Student: The target is gamma-glutamylcyclotransferase from Sphingomonadales: MQGASDTMIVCLGWGSLIWSPRSLPNDGEWRGDGPRLPIEFARVASDQRLTLVIHENSPPVTVLWTRMTSSSLDEAVEALAVREGCSRESIGFWSEAHSSAHPKIREIENWAKDRELESVVWTALRPGFPGKRGTPITCREALDHLSGLEGNQRAVAEKYVRKAPVQTATPYRAEIERAFGWTPI

The starting minibinder is: QSSKAERKALIAKLREYAAEQAARNGSSSSSLDGLNLDDYDIDDLYEMYKLLKDYDMTPEELEKLYKQ

This is the structural model for those sequences.
């Protein structure tokens, strides 16, 4: 095994992976020139944070990426699932040989081929409220949800929105900033 | 590969962890019986597990949160 081409496995990021990677085995650097994907604050996590996910019909934003230190695509998928605390089936992936059936695979494939990457992984958790995954959250619902939070839940939700990268400039984010003053930090 | 098998294992783990927590604390709510865990997809079940394990949420608090 003496290939001159090293394995180049990357992970896409647009949320807390960037400021709190925890167990994610990456090179410690997030680059801001990832693919353009439709990302939106359209998922309510069980801890009541309004979180970023791929959201069909949202205007695209340029996401970030990091180099994984995993030695195989399977290891990278597992590592991301462990970091996210989710099923492996909620992890999207692409390689020349295999890819998941998640939406926007074409956009990711084109980006990856342009950079001669071997494979890409990303978090493909679905939009929606707890118990209603797959049903998109509207902007009004997102604002109403955040307006109803109190105490620590509100503080944690505010931190998530404000720590999201500045380049993740989504329509819901603009409305959240207008309503609550939660500008990037 | 099979989300049904993964779901079943995760539900069993949730009930076991909640019962162990309740036994240590002397709580009367010990197994998340206030929730029909079979009604939740695997995404939500993983979220519940994180709340119990990483946030030290009690089973009673978790039930209250999901029964809003």

Tutor: All structures here are modeled, and every statement about binding is a prediction from those models, not a measurement.

Student: What does the swap S30G do to the binder?

Tutor: Predicted affinity is essentially unchanged. Ser30 lies in a loop with no lasting contact with the target, and glycine makes none either. The starting design remains the template, the best design so far, on which the next mutant is built.

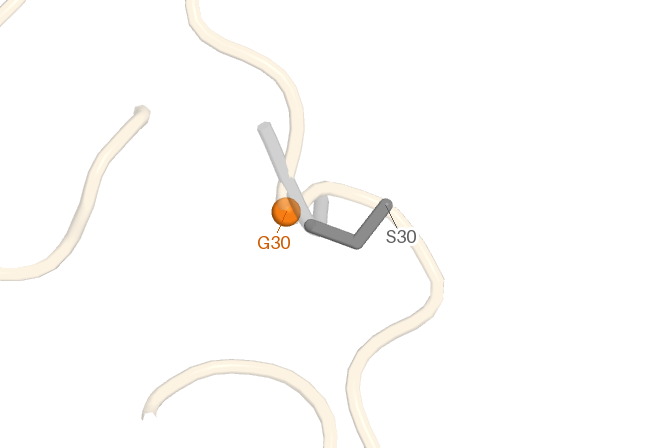
S30G, with no target residue near enough to draw; close-ups show old side chains in gray, new ones in orange and target residues in blue. In every panel, a dashed line is a polar contact in that particular model; only those that persist from model to model count as bonds in the text.

Student: What about E6I, in helix 1?

Tutor: Predicted affinity decreases sharply. The binder's Glu6 hydrogen-bonds to the target's Ser87, though it also sits near the like-charged Glu89. Isoleucine removes that repulsion but cannot make the hydrogen bond, and the model no longer places the binder reliably. A polar side chain seems to be worth more here than relief from the charge, so Glu6 stays.

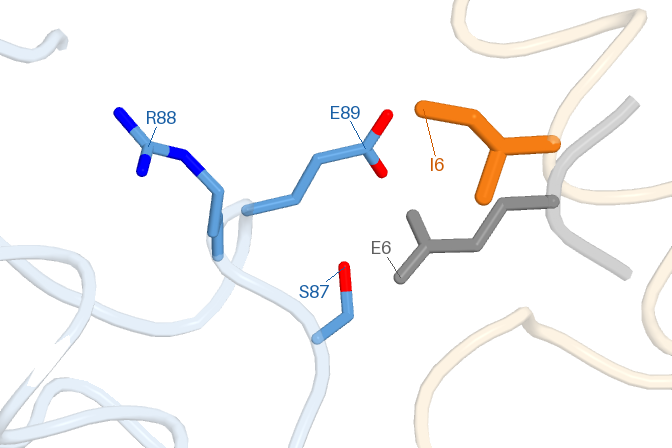
E6I beside the target's Ser87, Arg88 and Glu89.

Student: Suppose we combine E6L, D41F, D44E and D54K.

Tutor: There is a large decrease in predicted affinity, with no dependable binding arrangement. In the template, loop residue Asp41 forms a salt bridge with the target's Arg126, and Asp44 in helix 2 forms one with Arg133. Phenylalanine cannot pair with a charge, while glutamate keeps the charge but alters its reach. Leu6 also gives up the hydrogen bond to the target's Ser87, and Asp54 has no stable contact to lose. The blame can't be assigned to one swap, and none is kept.

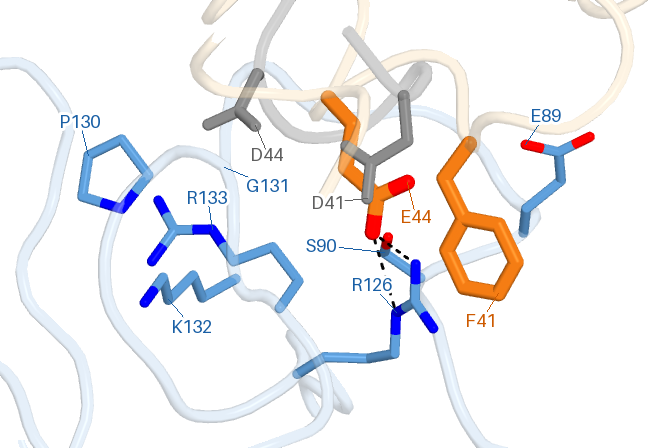
D44E and D41F, with target residues including Arg126, Pro130, Gly131 and Arg133.

Student: How does Y46T with Y55N fare?

Tutor: Predicted affinity falls steeply, and the binder's position becomes uncertain. Its Tyr46, in helix 2, lies against the target's Gly85, Cys86 and Ser87. A flat ring suits such a stretch of small residues, and threonine would cover much less of it. The binder's Tyr55, in a loop, only grazes the target's Asp47. That makes Tyr46 the likelier loss, though the pair doesn't prove it. The template stands.

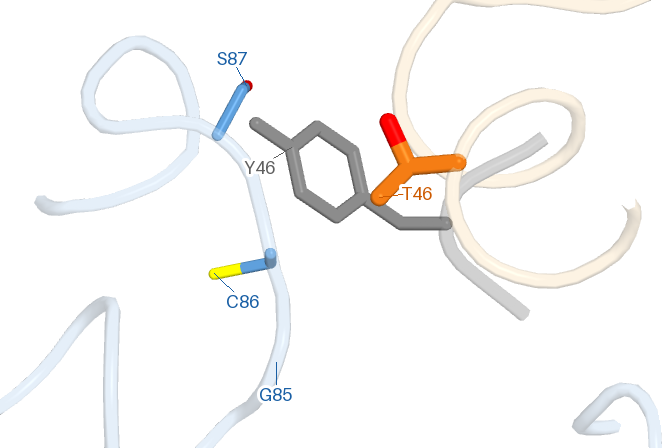
Y46T against the target's Gly85, Cys86 and Ser87.

Student: And D44E on its own?

Tutor: It is enough to decrease predicted affinity greatly. The binder's Asp44 rests against the target's Pro130, hydrogen-bonds to the backbone of Gly131 and pairs with Arg133. Glutamate is only one carbon longer, yet no trustworthy complex emerges. I infer that the carboxylate has to sit at just the right distance to serve both the backbone and the arginine. Asp44 stays.

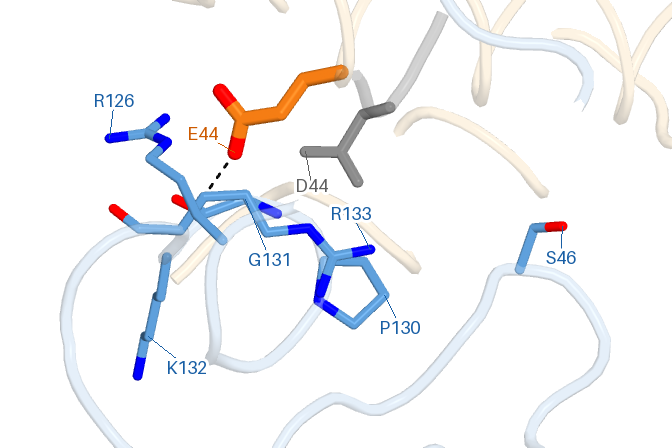
D44E near target residues including Pro130, Gly131 and Arg133.

Student: What happens with S3K and Y55R?

Tutor: Predicted affinity increases. Ser3, at the start of the binder's helix 1, hardly reaches the target's Glu89, whereas the long, positive lysine lies along it and forms a salt bridge. Arg55 loses the tyrosine's faint touch on the target's Asp47 and finds no regular partner. The binder's Lys50 also settles against the target's Gly85. The new charge pair is a plausible cause, but the swaps come together, and both enter the template.

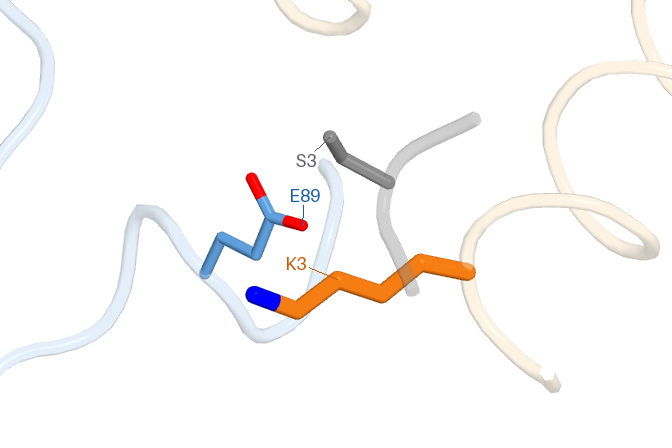
S3K next to the target's Glu89.

Student: On that template, what do I42H and K50L do?

Tutor: They bring a severe decrease in predicted affinity, leaving the docking unresolved. Both positions are in helix 2. Ile42 sits against the target's Ser87, and Lys50 touches Gly85 while hydrogen-bonding to the backbone of Glu84. Histidine changes the shape and polarity of the first contact, and leucine has no side-chain donor for the hydrogen bond. Either could be responsible, and neither is adopted.

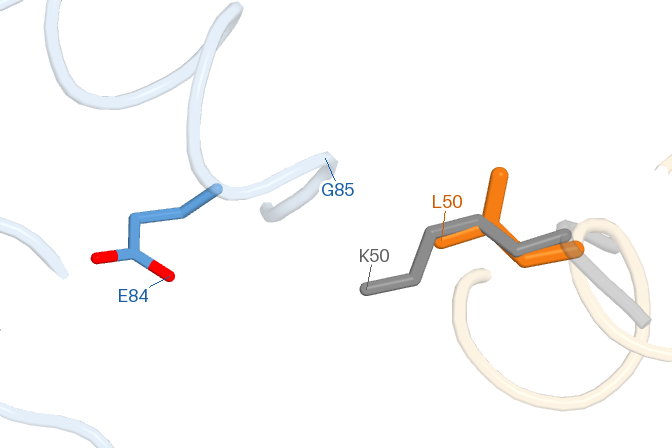
K50L by the target's Glu84 and Gly85, with the mutant overlaid on the template's pose.

Student: What about E47Q together with M57L?

Tutor: Again predicted affinity decreases heavily, and the model cannot settle on a complex. The binder's Glu47, in helix 2, leans on the target's Ser46 and hydrogen-bonds to its backbone. Glutamine can still hydrogen-bond, but it lacks the negative charge, which may matter with the target's Arg43 and Arg133 nearby. Loop residue Met57 only brushes the target's Ser46 and Gln153, though its swap can't be ruled out. We keep the template.

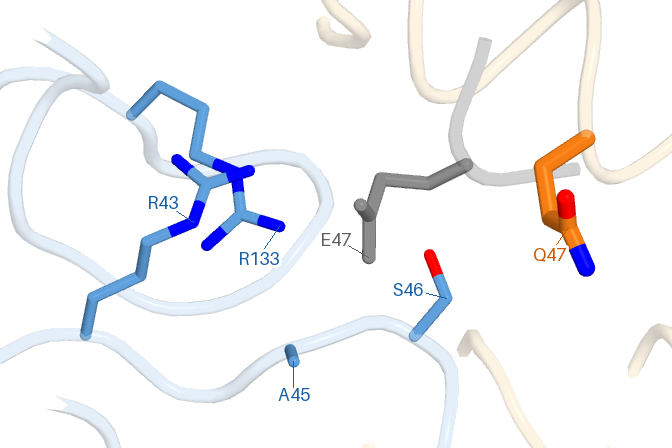
E47Q among the target's Arg43, Ala45, Ser46 and Arg133.

Student: And if we make K3S and Y66N?

Tutor: Predicted affinity decreases, and the binder shifts on the target. Returning to Ser3 gives up the salt bridge with the target's Glu89. Tyr66, in helix 3, hydrogen-bonds to the target's Ser46 and covers Pro130 and Gly131, but the smaller asparagine loses all that and merely skims Arg22.

In the shifted complex, the binder's Asp43 trades its salt bridge with the target's Arg43 for a hydrogen bond to the Ser87 backbone, and Lys50 leaves Glu84 and Gly85. The binder's Tyr40 and Asp41 gain contact with Pro130 and Arg133, respectively. Both swaps remove plausible anchors, so the template keeps Lys3 and Tyr66.

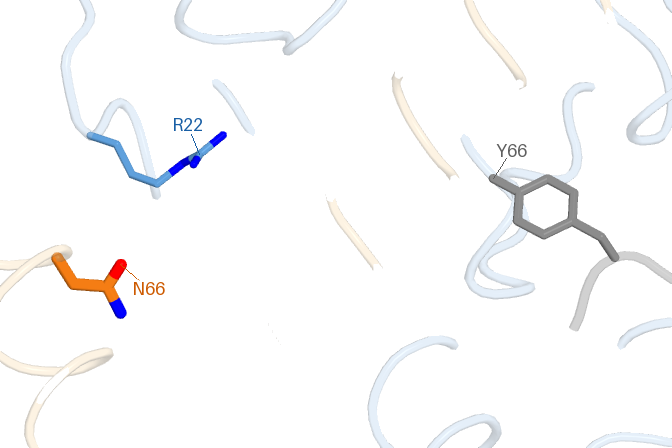
Y66N near the target's Arg22, with the previous binder overlaid on the new pose.

Student: How about E6L with I42K?

Tutor: The decrease in predicted affinity is large, and no reliable placement is found. In this template the binder's Glu6 only just reaches the target's Ser87, while Ile42 still rests on it. Lysine replaces a compact hydrophobic side chain with a flexible, charged one. That could disturb the fit, but a similar hydrophobic swap at position 6 was damaging by itself, so the cause is open. Both swaps are dropped.

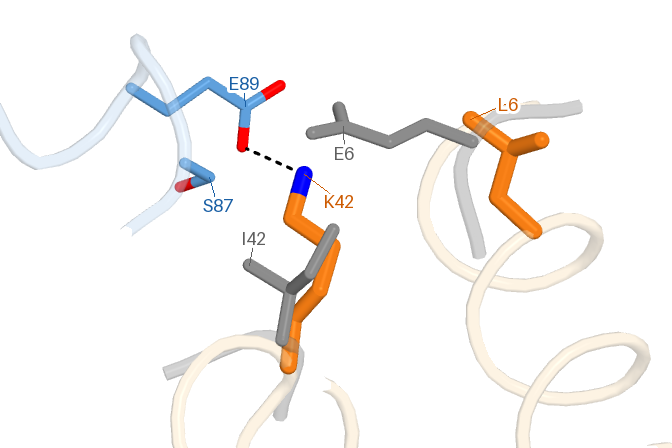
I42K and E6L around the target's Ser87 and Glu89.

Student: What does Y40I do?

Tutor: It increases predicted affinity. The binder's Tyr40, in the loop before helix 2, lies against the target's Gly131, while isoleucine has no persistent target contact. Its neighbors rearrange: Asp41 comes to rest on the target's Arg133, and Asp43 hydrogen-bonds to Ser90 and the Ser87 backbone instead of pairing with Arg43. The binder's Lys50 lets go of Glu84 and Gly85.

Much the same rearrangement accompanies the decrease with K3S and Y66N, so these contacts don't explain the gain well. Ile40 joins the template.

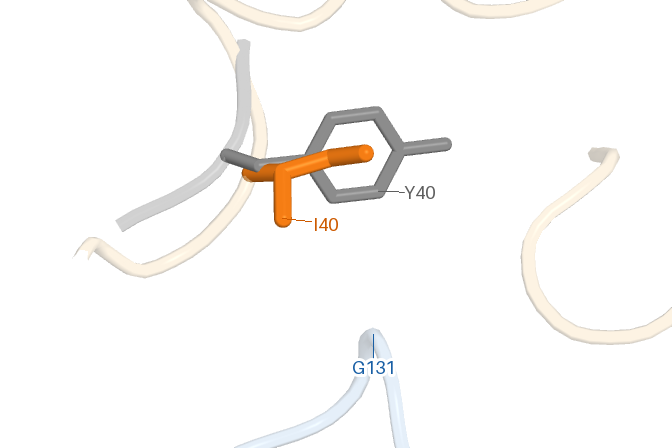
Y40I beside the target's Gly131.

Student: What is the outcome for D41Q, D43T, Y46N and E47S together?

Tutor: Predicted affinity decreases drastically, and the model loses any clear binding mode. In the current template, Asp41 pairs with the target's Arg126, and Asp43 touches Leu125 besides bonding to Ser87 and Ser90. The binder's Glu47 now forms salt bridges with the target's Arg43 and Arg133, lies against Ala45 and Ser46, and hydrogen-bonds to Ser46. The swaps neutralize these acids on an arginine-rich surface and also take the Tyr46 ring off the target's Gly85 to Ser87. Their separate costs are unknown, and the template is retained.

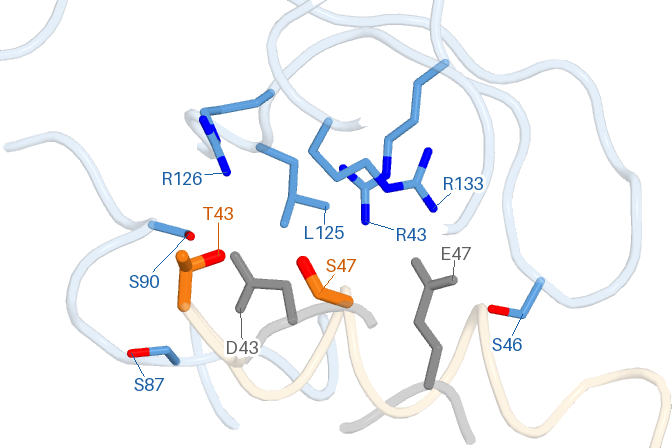
E47S and D43T with target residues including Arg43, Ser46, Ser87 and Arg133, the mutant overlaid on the template's pose.

Student: And Y17E, D41E, L51V and L65I?

Tutor: This mutant shows an increase in predicted affinity. Position 17, in helix 1, stays out of the interface. Glu41 preserves the salt bridge with the target's Arg126 but no longer rests on Arg133. Val51, in helix 2, keeps touching the target's Ser46 and gives up Asp47. In helix 3, Ile65 holds on to Pro130 and exchanges Ser46 for Gln48.

Meanwhile the binder's Asp43 leaves Ser87, Ser90 and Leu125 to pair with the target's Arg43 and Arg126, although Lys50 approaches the like-charged Arg49. Better charge pairing may account for the gain, but no single swap can be credited. All four go into the template.

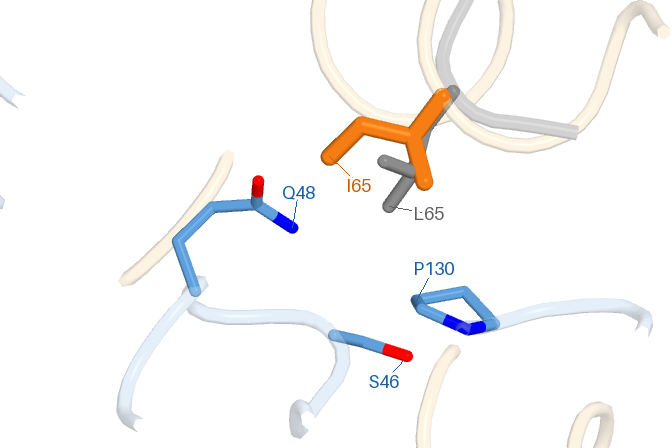
L65I with the target's Ser46, Gln48 and Pro130.

Student: What follows from E41L and L62G?

Tutor: A major decrease in predicted affinity, with the binder's location in doubt. Leucine cannot maintain Glu41's salt bridge with the target's Arg126. The binder's Leu62 has only a glancing contact with the target's Ser46, but glycine could loosen helix 3, which carries Ile65 and Tyr66. Either explanation fits, and the template doesn't change.

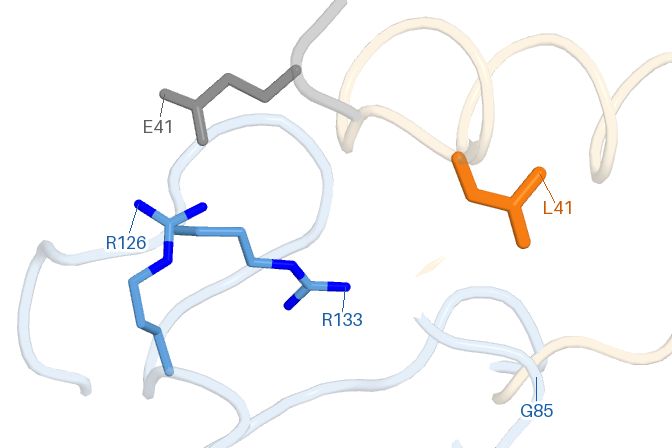
E41L near the target's Gly85, Arg126 and Arg133, with the mutant overlaid on the template's pose.

Student: What about K50R?

Tutor: Predicted affinity holds about level. In this template the binder's Lys50 again hydrogen-bonds to the target's Glu84 backbone, close to the positive Arg49. Arginine reproduces both the bond and the unfavorable neighbor. The binder's Asp54 gains a salt bridge with the target's Arg22, but without a clear benefit, so Lys50 stays.

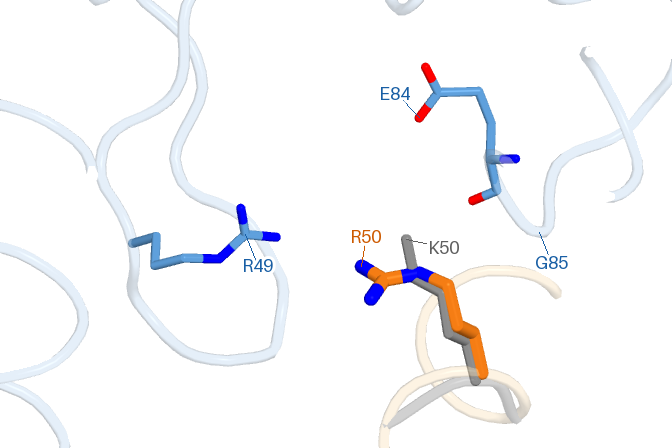
K50R beside the target's Arg49, Glu84 and Gly85.

Student: Which design comes out best overall?

Tutor: The one carrying S3K, Y17E, Y40I, D41E, L51V, Y55R and L65I. Its predicted affinity is far above that of the starting design, and its interface is modeled with confidence. Its sequence is: QSKKAERKALIAKLREEAAEQAARNGSSSSSLDGLNLDDIEIDDLYEMYKVLKDRDMTPEELEKIYKQ

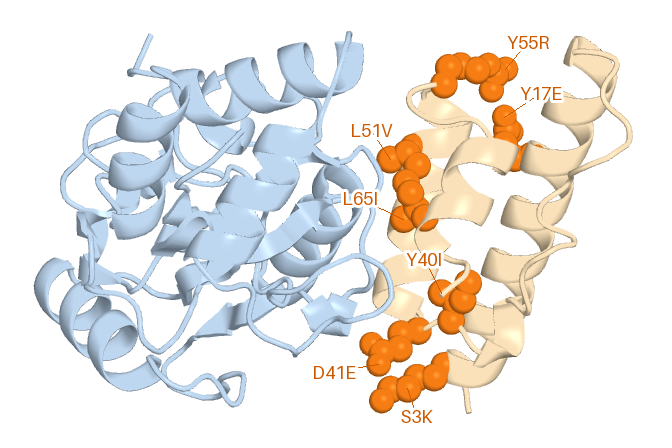
The final complex, with the target in pale blue, the binder in pale orange and side chains that differ from the start as orange spheres.

Student: So what does this target want from a binder?

Tutor: The predictions favor acids on and just before helix 2, facing the target's arginines. Position 41 takes aspartate or glutamate for Arg126, Asp43 pairs with Arg43 and Arg126, and Glu47 reaches Arg43, Arg133 and Ser46. Position 44 favors the short aspartate for Arg133 and the Gly131 backbone.

Around these, the models favor Tyr46 over the target's Gly85 to Ser87, and Tyr66 across Ser46, Pro130 and Gly131. Hydrophobic side chains suit binder positions 42, 51 and 65. Lys3 sits well beside the target's Glu89, and position 50 accepts lysine or arginine for the Glu84 backbone.

The best-supported things to avoid are lengthening Asp44 and putting isoleucine in place of Glu6, since each lowers predicted affinity on its own. Neutralizing the interface acids, shrinking Tyr46 or Tyr66, making position 42 polar and putting glycine in helix 3 also look unfavorable, though that evidence comes only from combined swaps.